# Editing a nanobody against a DUF4406 domain-containing protein

Target, a DUF4406 domain-containing protein from Pseudomonadota: MKRLYIAGPMSGLPDLNFPAFHAEAARLRDLGYRVVNPAEINVDPSLGWAACMRADIAQLVTCDGVALLPGWENSRGARLEQHIAQSLGMPTVPAAALVDRVTEVEPCTC

Starting nanobody, numbered sequentially along its chain: EVQLVESGGGLVQPGRSLTLSCAASGFTFSDDIMGWYRQAPGKQRELVALIQKSGTLDADSVKGRFTISRDNAKNSIYLQMNSLRPEDTALYYCAKVESYSTSPSSRAKIYWGQGTQVTVSS

Predicted complex (target, then binder):
Amino acid sequence: MKRLYIAGPMSGLPDLNFPAFHAEAARLRDLGYRVVNPAEINVDPSLGWAACMRADIAQLVTCDGVALLPGWENSRGARLEQHIAQSLGMPTVPAAALVDRVTEVEPCTC
Amino acid sequence: EVQLVESGGGLVQPGRSLTLSCAASGFTFSDDIMGWYRQAPGKQRELVALIQKSGTLDADSVKGRFTISRDNAKNSIYLQMNSLRPEDTALYYCAKVESYSTSPSSRAKIYWGQGTQVTVSS
């Protein structure tokens, strides 16, 4: 069973964007993935960014790939996690690409 | 314009192998995410495997039997399918996966090929 780490923005978003992380974790688990969800790891965010990131990275390195949430490019933490994963030979893909139904491409114009 | 052309499908007996190919044009491989998806009759299209420069990801349903690969010089990706089962019968699509749209909850935009049929039957 593939083990996926969810990476995405938290800081400066409503509820630290935890609802988006939890929703995606549930969706990916329903698809049959094992999921590492930072919103479940970082139960006390008052510990600070570096402490939370250390806990996250410890789990990240055990994963088979990274599922990226929208806006990850603007997050210091998500960019670092993506860079680590890429350097370790792990795929880093948009979470939305991991579906049993995908967005349809434009139909024939004729 | 992005174009993806699949080939290599056919009718095979269970336990046999096939190699699917996808020739890409309209872009050159770099950090692009490419993949194979499949759609069985009466089912939704599902992910089979993704590949990018940094690594690959495959579905558990094909674990250990299918291998995705890429050849940057030929601008192509491949799917080696071994130990084929009747459940693998589907239309197989080559795909290029793009980044999210501007919507926070958007689906991935995916460019599709025409598909190549794989039928596994006695």

Every structure and binding outcome here comes from prediction, and none is measured.

## CDR2 and the target's strand

Q: What does Gln52Asn, in the binder's CDR2, do to the starting design?

A: Predicted binding is weaker, so the starting design remains the reference, the best design so far. Gln52 rests against target Pro91 and Thr92 and hydrogen-bonds to the Thr92 backbone. Asparagine offers the same amide on a shorter arm, but the variant cannot be placed reliably, leaving its contacts unknown.

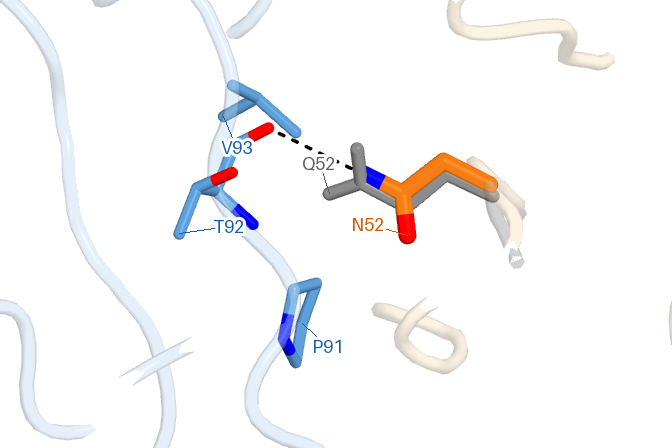
Gln52Asn, with the old side chain in gray, the new one in orange and target Pro91, Thr92 and Val93 in blue. In every panel, a dashed line is a polar contact in that particular model; some don't hold up in repeat predictions, and the text doesn't count them.

Q: How do the CDR2 edits Gln52Leu and Ser54Thr fare together?

A: The pair is expected to hurt and is dropped. In the reference, binder Ser54 touches target Gln86 and hydrogen-bonds to the Met90 backbone. The variant has no dependable pose. Leucine's side chain cannot hydrogen-bond and threonine adds a branch, so either could be responsible.

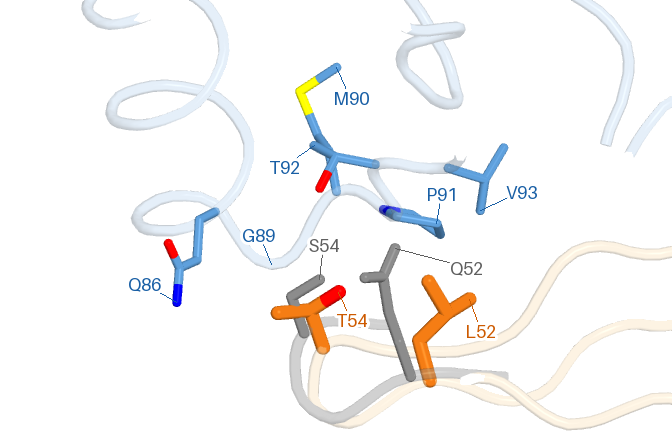
Gln52Leu and Ser54Thr beside target Gln86 and Gly89 through Val93.

## CDR3 and CDR2 side chains

Q: What follows from Ala108Leu in CDR3?

A: Predicted binding holds about level, and the edit is not kept. Alanine only grazes target Ala96, whereas leucine reaches the nonpolar patch of Pro94, Ala96 and Ala97. Binder Arg45 gains a backbone hydrogen bond with target Val102, and binder Glu46 and Leu57 meet target Asp100 and Leu98, respectively. These added contacts bring no clear benefit.

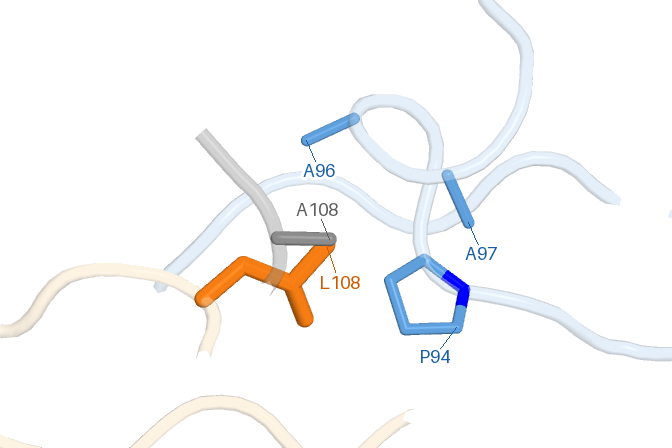
Ala108Leu with target Pro94, Ala96 and Ala97.

Q: Does Arg107Thr, next door in CDR3, make a difference?

A: The modelled interaction hardly changes, and the reference stands. Arginine brushes target Thr103, and threonine brushes both Thr103 and Ala96. With so little contact, the positive charge seems dispensable.

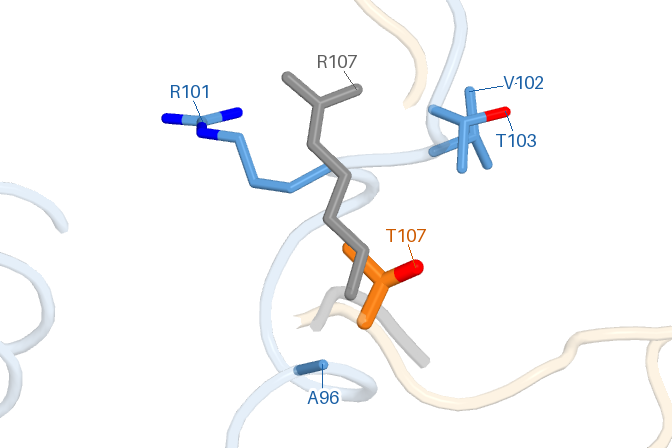
Arg107Thr near target Ala96, Arg101, Val102 and Thr103.

Q: What happens with Gln52Asp in CDR2?

A: The design is predicted to bind more tightly and becomes the reference. Aspartate keeps the contact with target Pro91 and the hydrogen bond to the Thr92 backbone, though it no longer packs against Thr92. Binder Leu57 also leaves target Pro91. Since the similarly sized asparagine fares worse, the negative charge may matter, but no salt bridge appears to explain the gain.

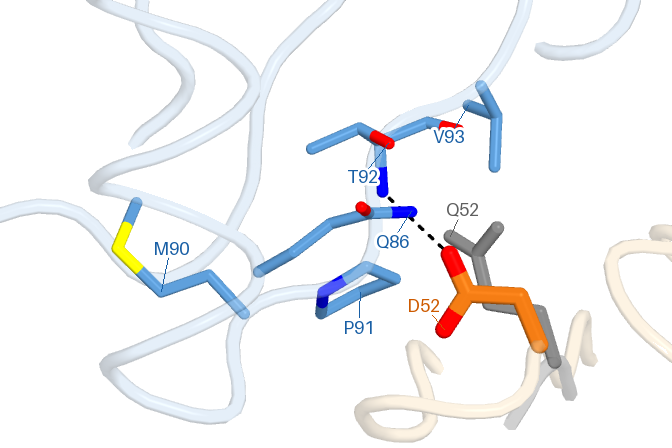
Gln52Asp alongside target Gln86 and Met90 through Val93.

Q: With Asp52 in place, what comes of Val97Leu and Tyr100Asp in CDR3?

A: The modelled interaction gets weaker, so neither edit is kept. Binder Val97 lies against target Pro94 and Ala97, while leucine retains only Ala97. Binder Tyr100 covers target Leu68, Leu69, Pro70 and Pro94 and hydrogen-bonds to the Ala96 backbone, while aspartate finds no lasting partner. The pose shifts, and binder Ile33 loses target Pro94. Reduced nonpolar packing is a plausible cause, but this step cannot separate the edits.

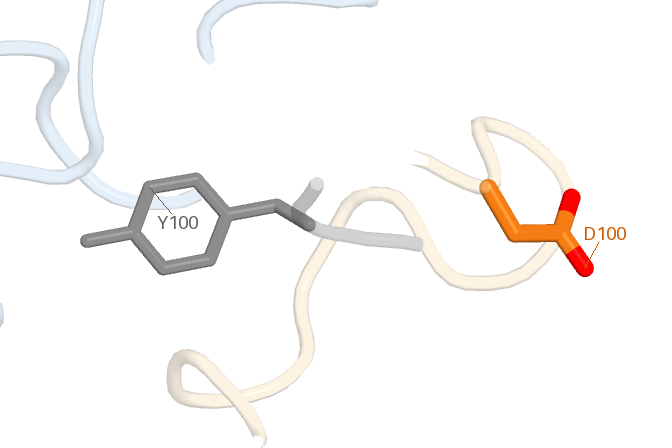
Tyr100Asp, with the old binder laid onto the new pose and no target residue close enough to draw.

Q: How does the binder respond to Ser106Arg in CDR3?

A: Predicted binding is much the same, and serine stays. Serine skims target Pro70 and Ala96, arginine skims Pro70 and Gly71, and binder Ser101 picks up target Glu73. The long, charged side chain apparently finds little to hold.

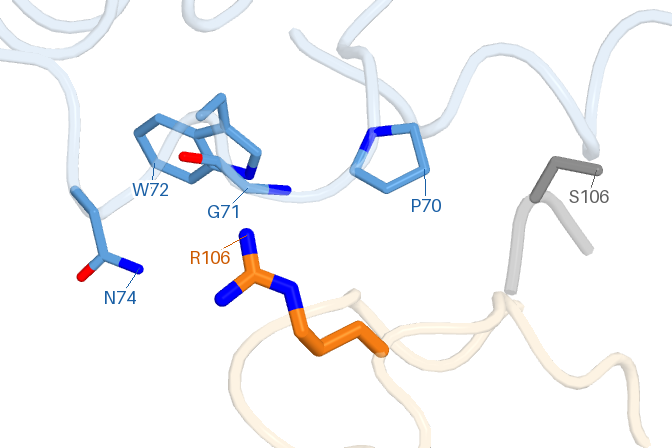
Ser106Arg near target Pro70, Gly71, Trp72 and Asn74, with the old binder laid onto the new pose.

Q: What is the effect of Gly55Ile with Thr56Leu in CDR2?

A: Predicted binding is far weaker, and the pair is discarded. Both original residues lightly touch target Pro91, and the glycine also grazes target Gly89. No reliable pose emerges afterward. The loop may need glycine's backbone freedom or lack room for larger side chains, though neither edit is tested alone.

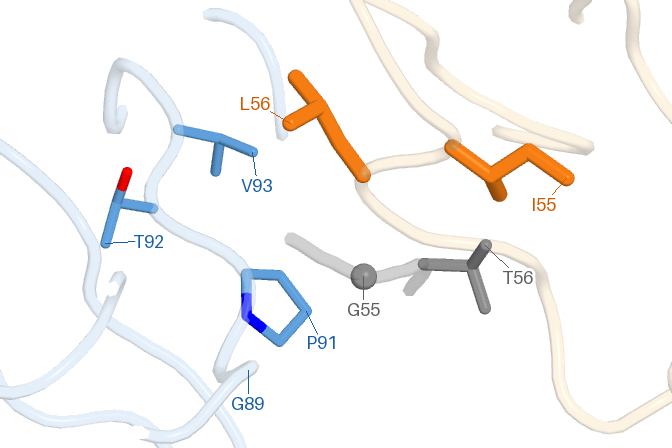
Gly55Ile and Thr56Leu by target Gly89, Pro91, Thr92 and Val93.

Q: What does Glu98Gly, which removes a CDR3 side chain, do to this reference?

A: It is expected to hurt and is not adopted. Glutamate has a faint contact with target Pro94, and glycine has no consistent one. Binder Tyr100 meanwhile leaves target Leu68, Leu69 and Pro70 to pack against and hydrogen-bond with Thr92. In this setting, a more flexible loop may let the ring stray.

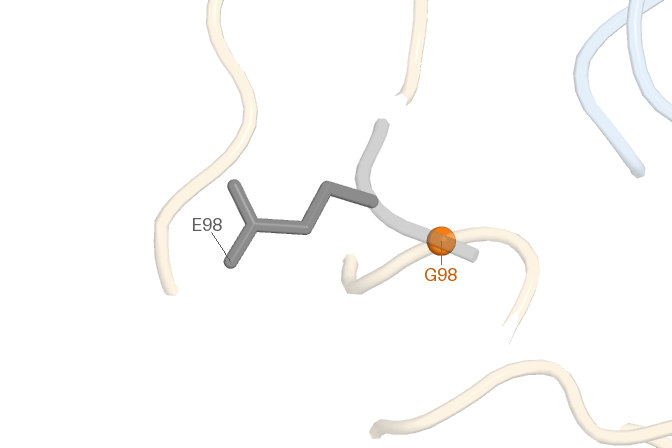
Glu98Gly, with no target residue near enough to be shown.

Q: How do Asp52Gly and Gly55Tyr combine in CDR2?

A: The modelled interaction gets much weaker, leaving the reference unchanged. Binder Asp52 contacts target Pro91 and the Thr92 backbone, with binder Gly55 just reaching target Gly89 and Pro91. The variant's placement is uncertain. Losing aspartate could matter, as could replacing Gly55, a change shared with the Gly55Ile and Thr56Leu step.

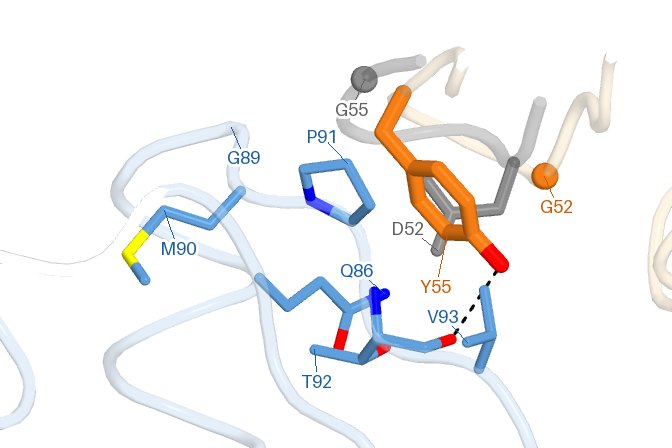
Asp52Gly and Gly55Tyr with target Gln86 and Gly89 through Val93.

## The target's chain ends and nearby strand

Q: What does Arg107Pro do in CDR3?

A: It leaves predicted binding about where it was and is set aside. In the current reference, arginine leans on Val105 in the target's tail, while proline makes no persistent contact. Binder Tyr100 also loses target Leu69, Pro70 and Pro94, at no evident cost.

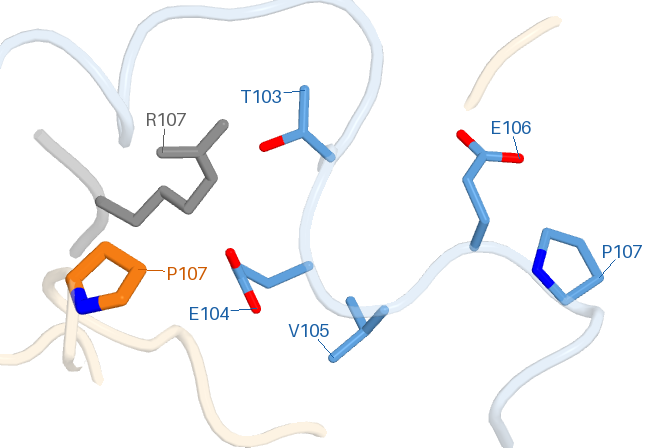
Arg107Pro beside target Thr103 through Pro107.

Q: And Arg107Phe, which puts an aromatic ring at that position?

A: No real change in binding is predicted, so arginine remains. Phenylalanine gives up target Val105 without finding a stable replacement, while binder Tyr100 gains target Trp72. Position 107 appears to tolerate quite different chemistries.

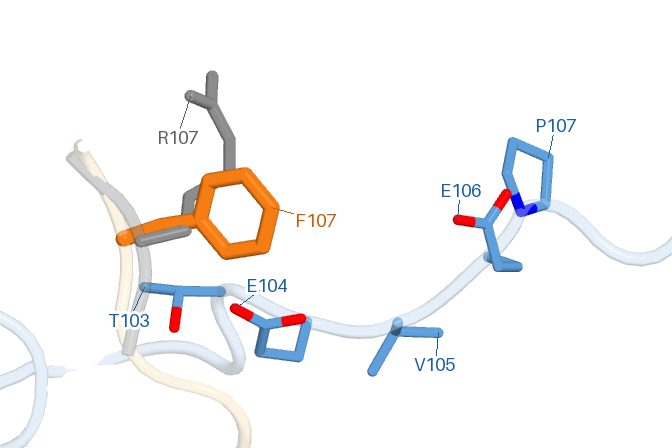
Arg107Phe beside target Thr103 through Pro107.

Q: What results from Leu50Phe in CDR2 plus Arg107Trp in CDR3?

A: This variant is predicted to bind far more weakly and is dropped. Binder Leu50 sits against target Val93, and binder Arg107 against target Val105, but their replacements cannot be placed with confidence. Given the tolerance at 107, crowding by Phe50 is a reasonable suspect, although tryptophan's bulk is not ruled out.

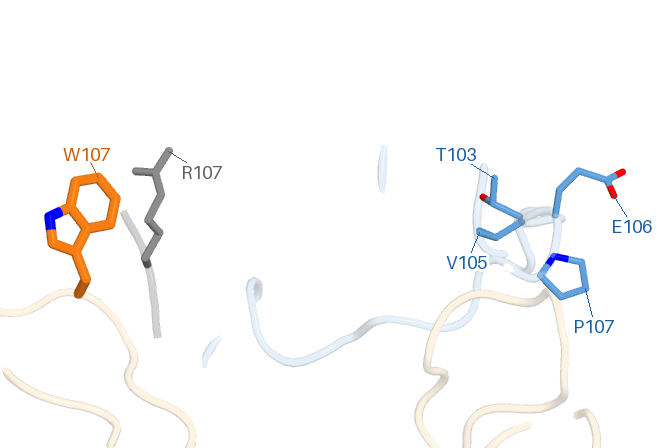
Arg107Trp with target Thr103, Val105, Glu106 and Pro107.

Q: How does Leu57Tyr in CDR2 fare alongside Ala108Val in CDR3?

A: Together they are expected to hurt badly, and the reference stands. Binder Leu57 nestles against target Lys2 and Leu4, and binder Ala108 meets target Pro94. The variant yields no trustworthy pose. Leucine is tolerated at 108, hinting that the larger, more polar Tyr57 fits poorly, but valine branches differently and could contribute.

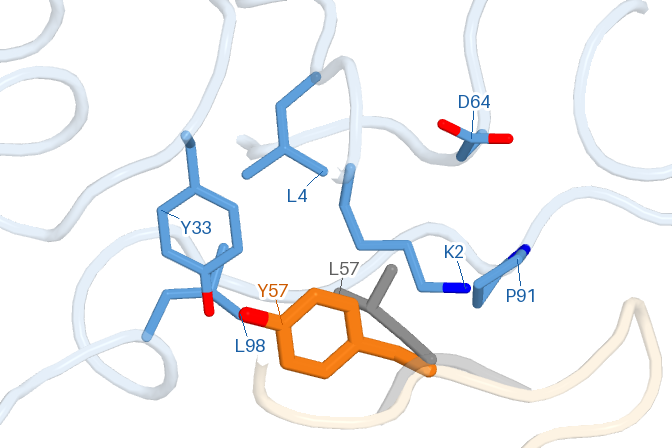
Leu57Tyr among target Lys2, Leu4, Tyr33, Asp64, Pro91 and Leu98, with the variant laid onto the earlier design's pose.

## CDR3 around target Pro70 and Pro94

Q: Does Thr102Pro in CDR3 alter the interaction?

A: Its modelled strength is essentially unchanged, and threonine is retained. Threonine has no regular target contact, whereas the proline backbone hydrogen-bonds to target Asn74. Binder Trp112 also gains target Val105. The new hydrogen bond may merely replace one with water.

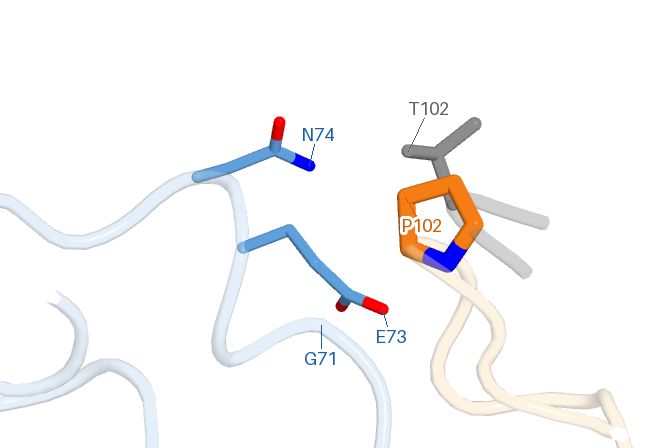
Thr102Pro near target Gly71, Glu73 and Asn74.

Q: What does Tyr100Asp do on its own?

A: Predicted binding stays about the same, and the edit is not carried forward. Tyrosine's packing against target Leu68, Leu69, Pro70 and Pro94 disappears, along with its bond to the Ala96 backbone. Aspartate merely grazes target Glu73. The contacts do not explain this tolerance, but the result suggests that the earlier paired loss comes from Val97Leu, alone or in combination.

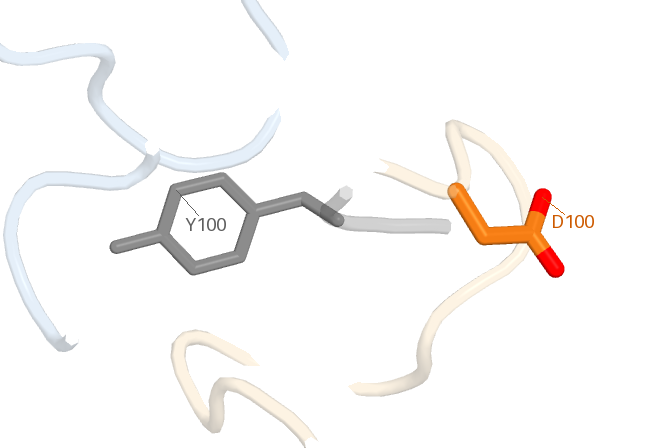
Tyr100Asp, with the old binder superimposed on the new pose and no target residue within drawing range.

Q: What happens when Ser105Asn and Ala108Leu enter CDR3 together?

A: The modelled interaction gets stronger, and both edits join the reference. Serine's slight contact with target Pro70 is lost, and asparagine forms no steady substitute. Leucine extends alanine's contact with target Pro94 to Ala96 and Ala97. That nonpolar fit may help, but Ala108Leu alone is neutral in the starting design, so binder Asn105 or Asp52 may also be involved.

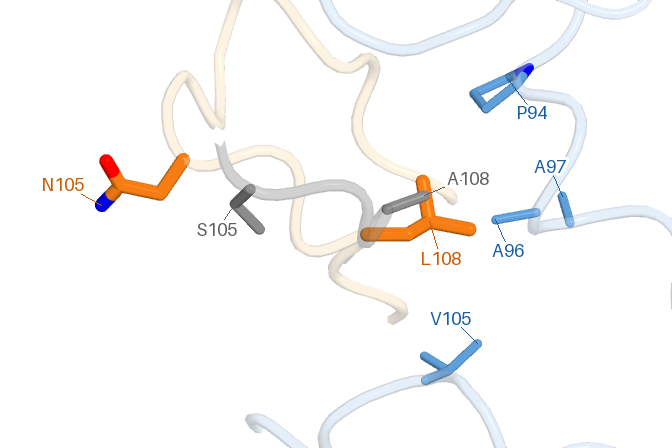
Ser105Asn and Ala108Leu with target Pro94, Ala96, Ala97 and Val105.

Q: How does Leu108Arg affect this new reference?

A: Predicted binding becomes much weaker, so leucine stays. Arginine forms a salt bridge with target Glu73 and keeps Pro94, but abandons Ala96 and Ala97. The binder shifts, and its Tyr100 loses target Leu69, Pro70 and Pro94. The charge pair apparently cannot make up for the disturbed nonpolar fit.

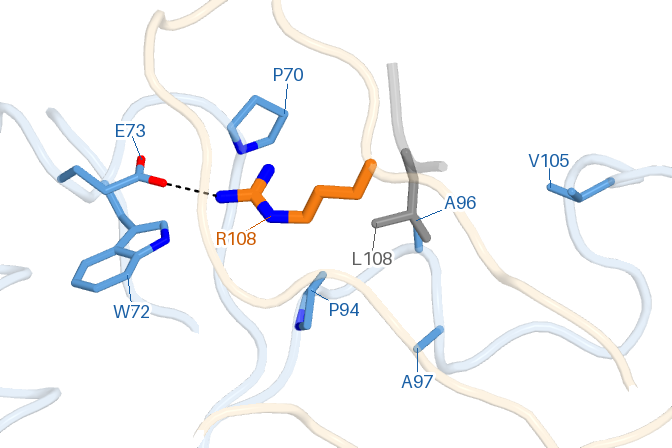
Leu108Arg amid target Pro70, Trp72, Glu73, Pro94, Ala96, Ala97 and Val105.

Q: What does Glu98Gly do in a CDR3 carrying Asn105 and Leu108?

A: Here it is expected to help, and the variant becomes the reference. Glutamate and glycine both just brush target Pro94. This time binder Tyr100 keeps its packing and adds a hydrogen bond to the backbone of target Ala95. Perhaps Asn105 and Leu108 steady the loop enough for glycine's flexibility to allow a useful adjustment.

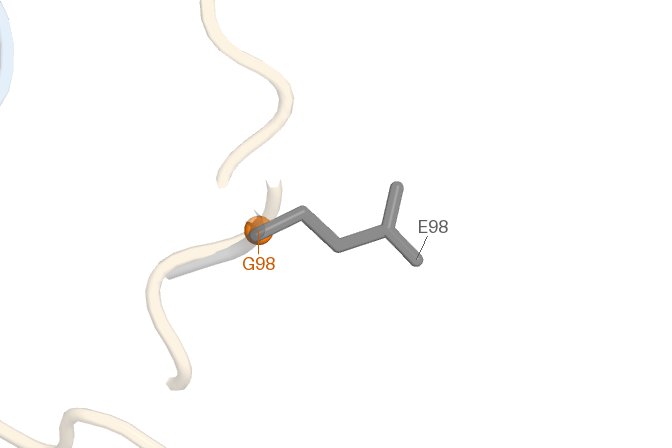
Glu98Gly, with no target residue close enough to appear.

## The whole interface

The best design carries Gln52Asp, Glu98Gly, Ser105Asn and Ala108Leu. It is predicted to bind far more tightly than the start, with moderate confidence in the modelled interface.

Final sequence: EVQLVESGGGLVQPGRSLTLSCAASGFTFSDDIMGWYRQAPGKQRELVALIDKSGTLDADSVKGRFTISRDNAKNSIYLQMNSLRPEDTALYYCAKVGSYSTSPNSRLKIYWGQGTQVTVSS

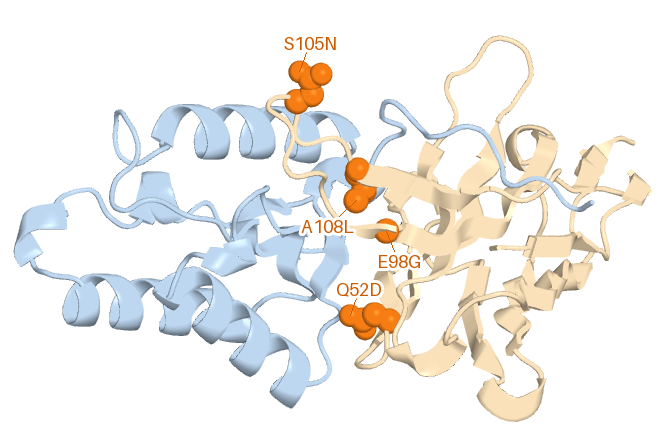
The final complex, with the target in pale blue, the binder in pale orange and the side chains that differ from the start as orange spheres.

The predictions favor nonpolar cover for the target's Val93 to Leu98 stretch. Binder Ile33 and Leu50 meet target Val93, binder Val97 and Leu108 share target Pro94 and Ala97, and binder Leu47 reaches target Leu98. Polar groups flank this patch: binder Asp52, Ser54 and Tyr37 hydrogen-bond to the target backbone at Thr92, Gln86 and Ala97, respectively, and binder Asp58 pairs with target Lys2.

Within the binder, aspartate is the preferred residue among those tried at 52, and Gly98 is favored only once Asn105 and Leu108 are present. Tyr100 makes broad contact yet can be replaced in at least one setting, while single edits at 102, 106 and 107 change little. The predictions argue against arginine at 108 and, on the less certain evidence of paired edits, against added bulk at 50, 54 through 57, and 97.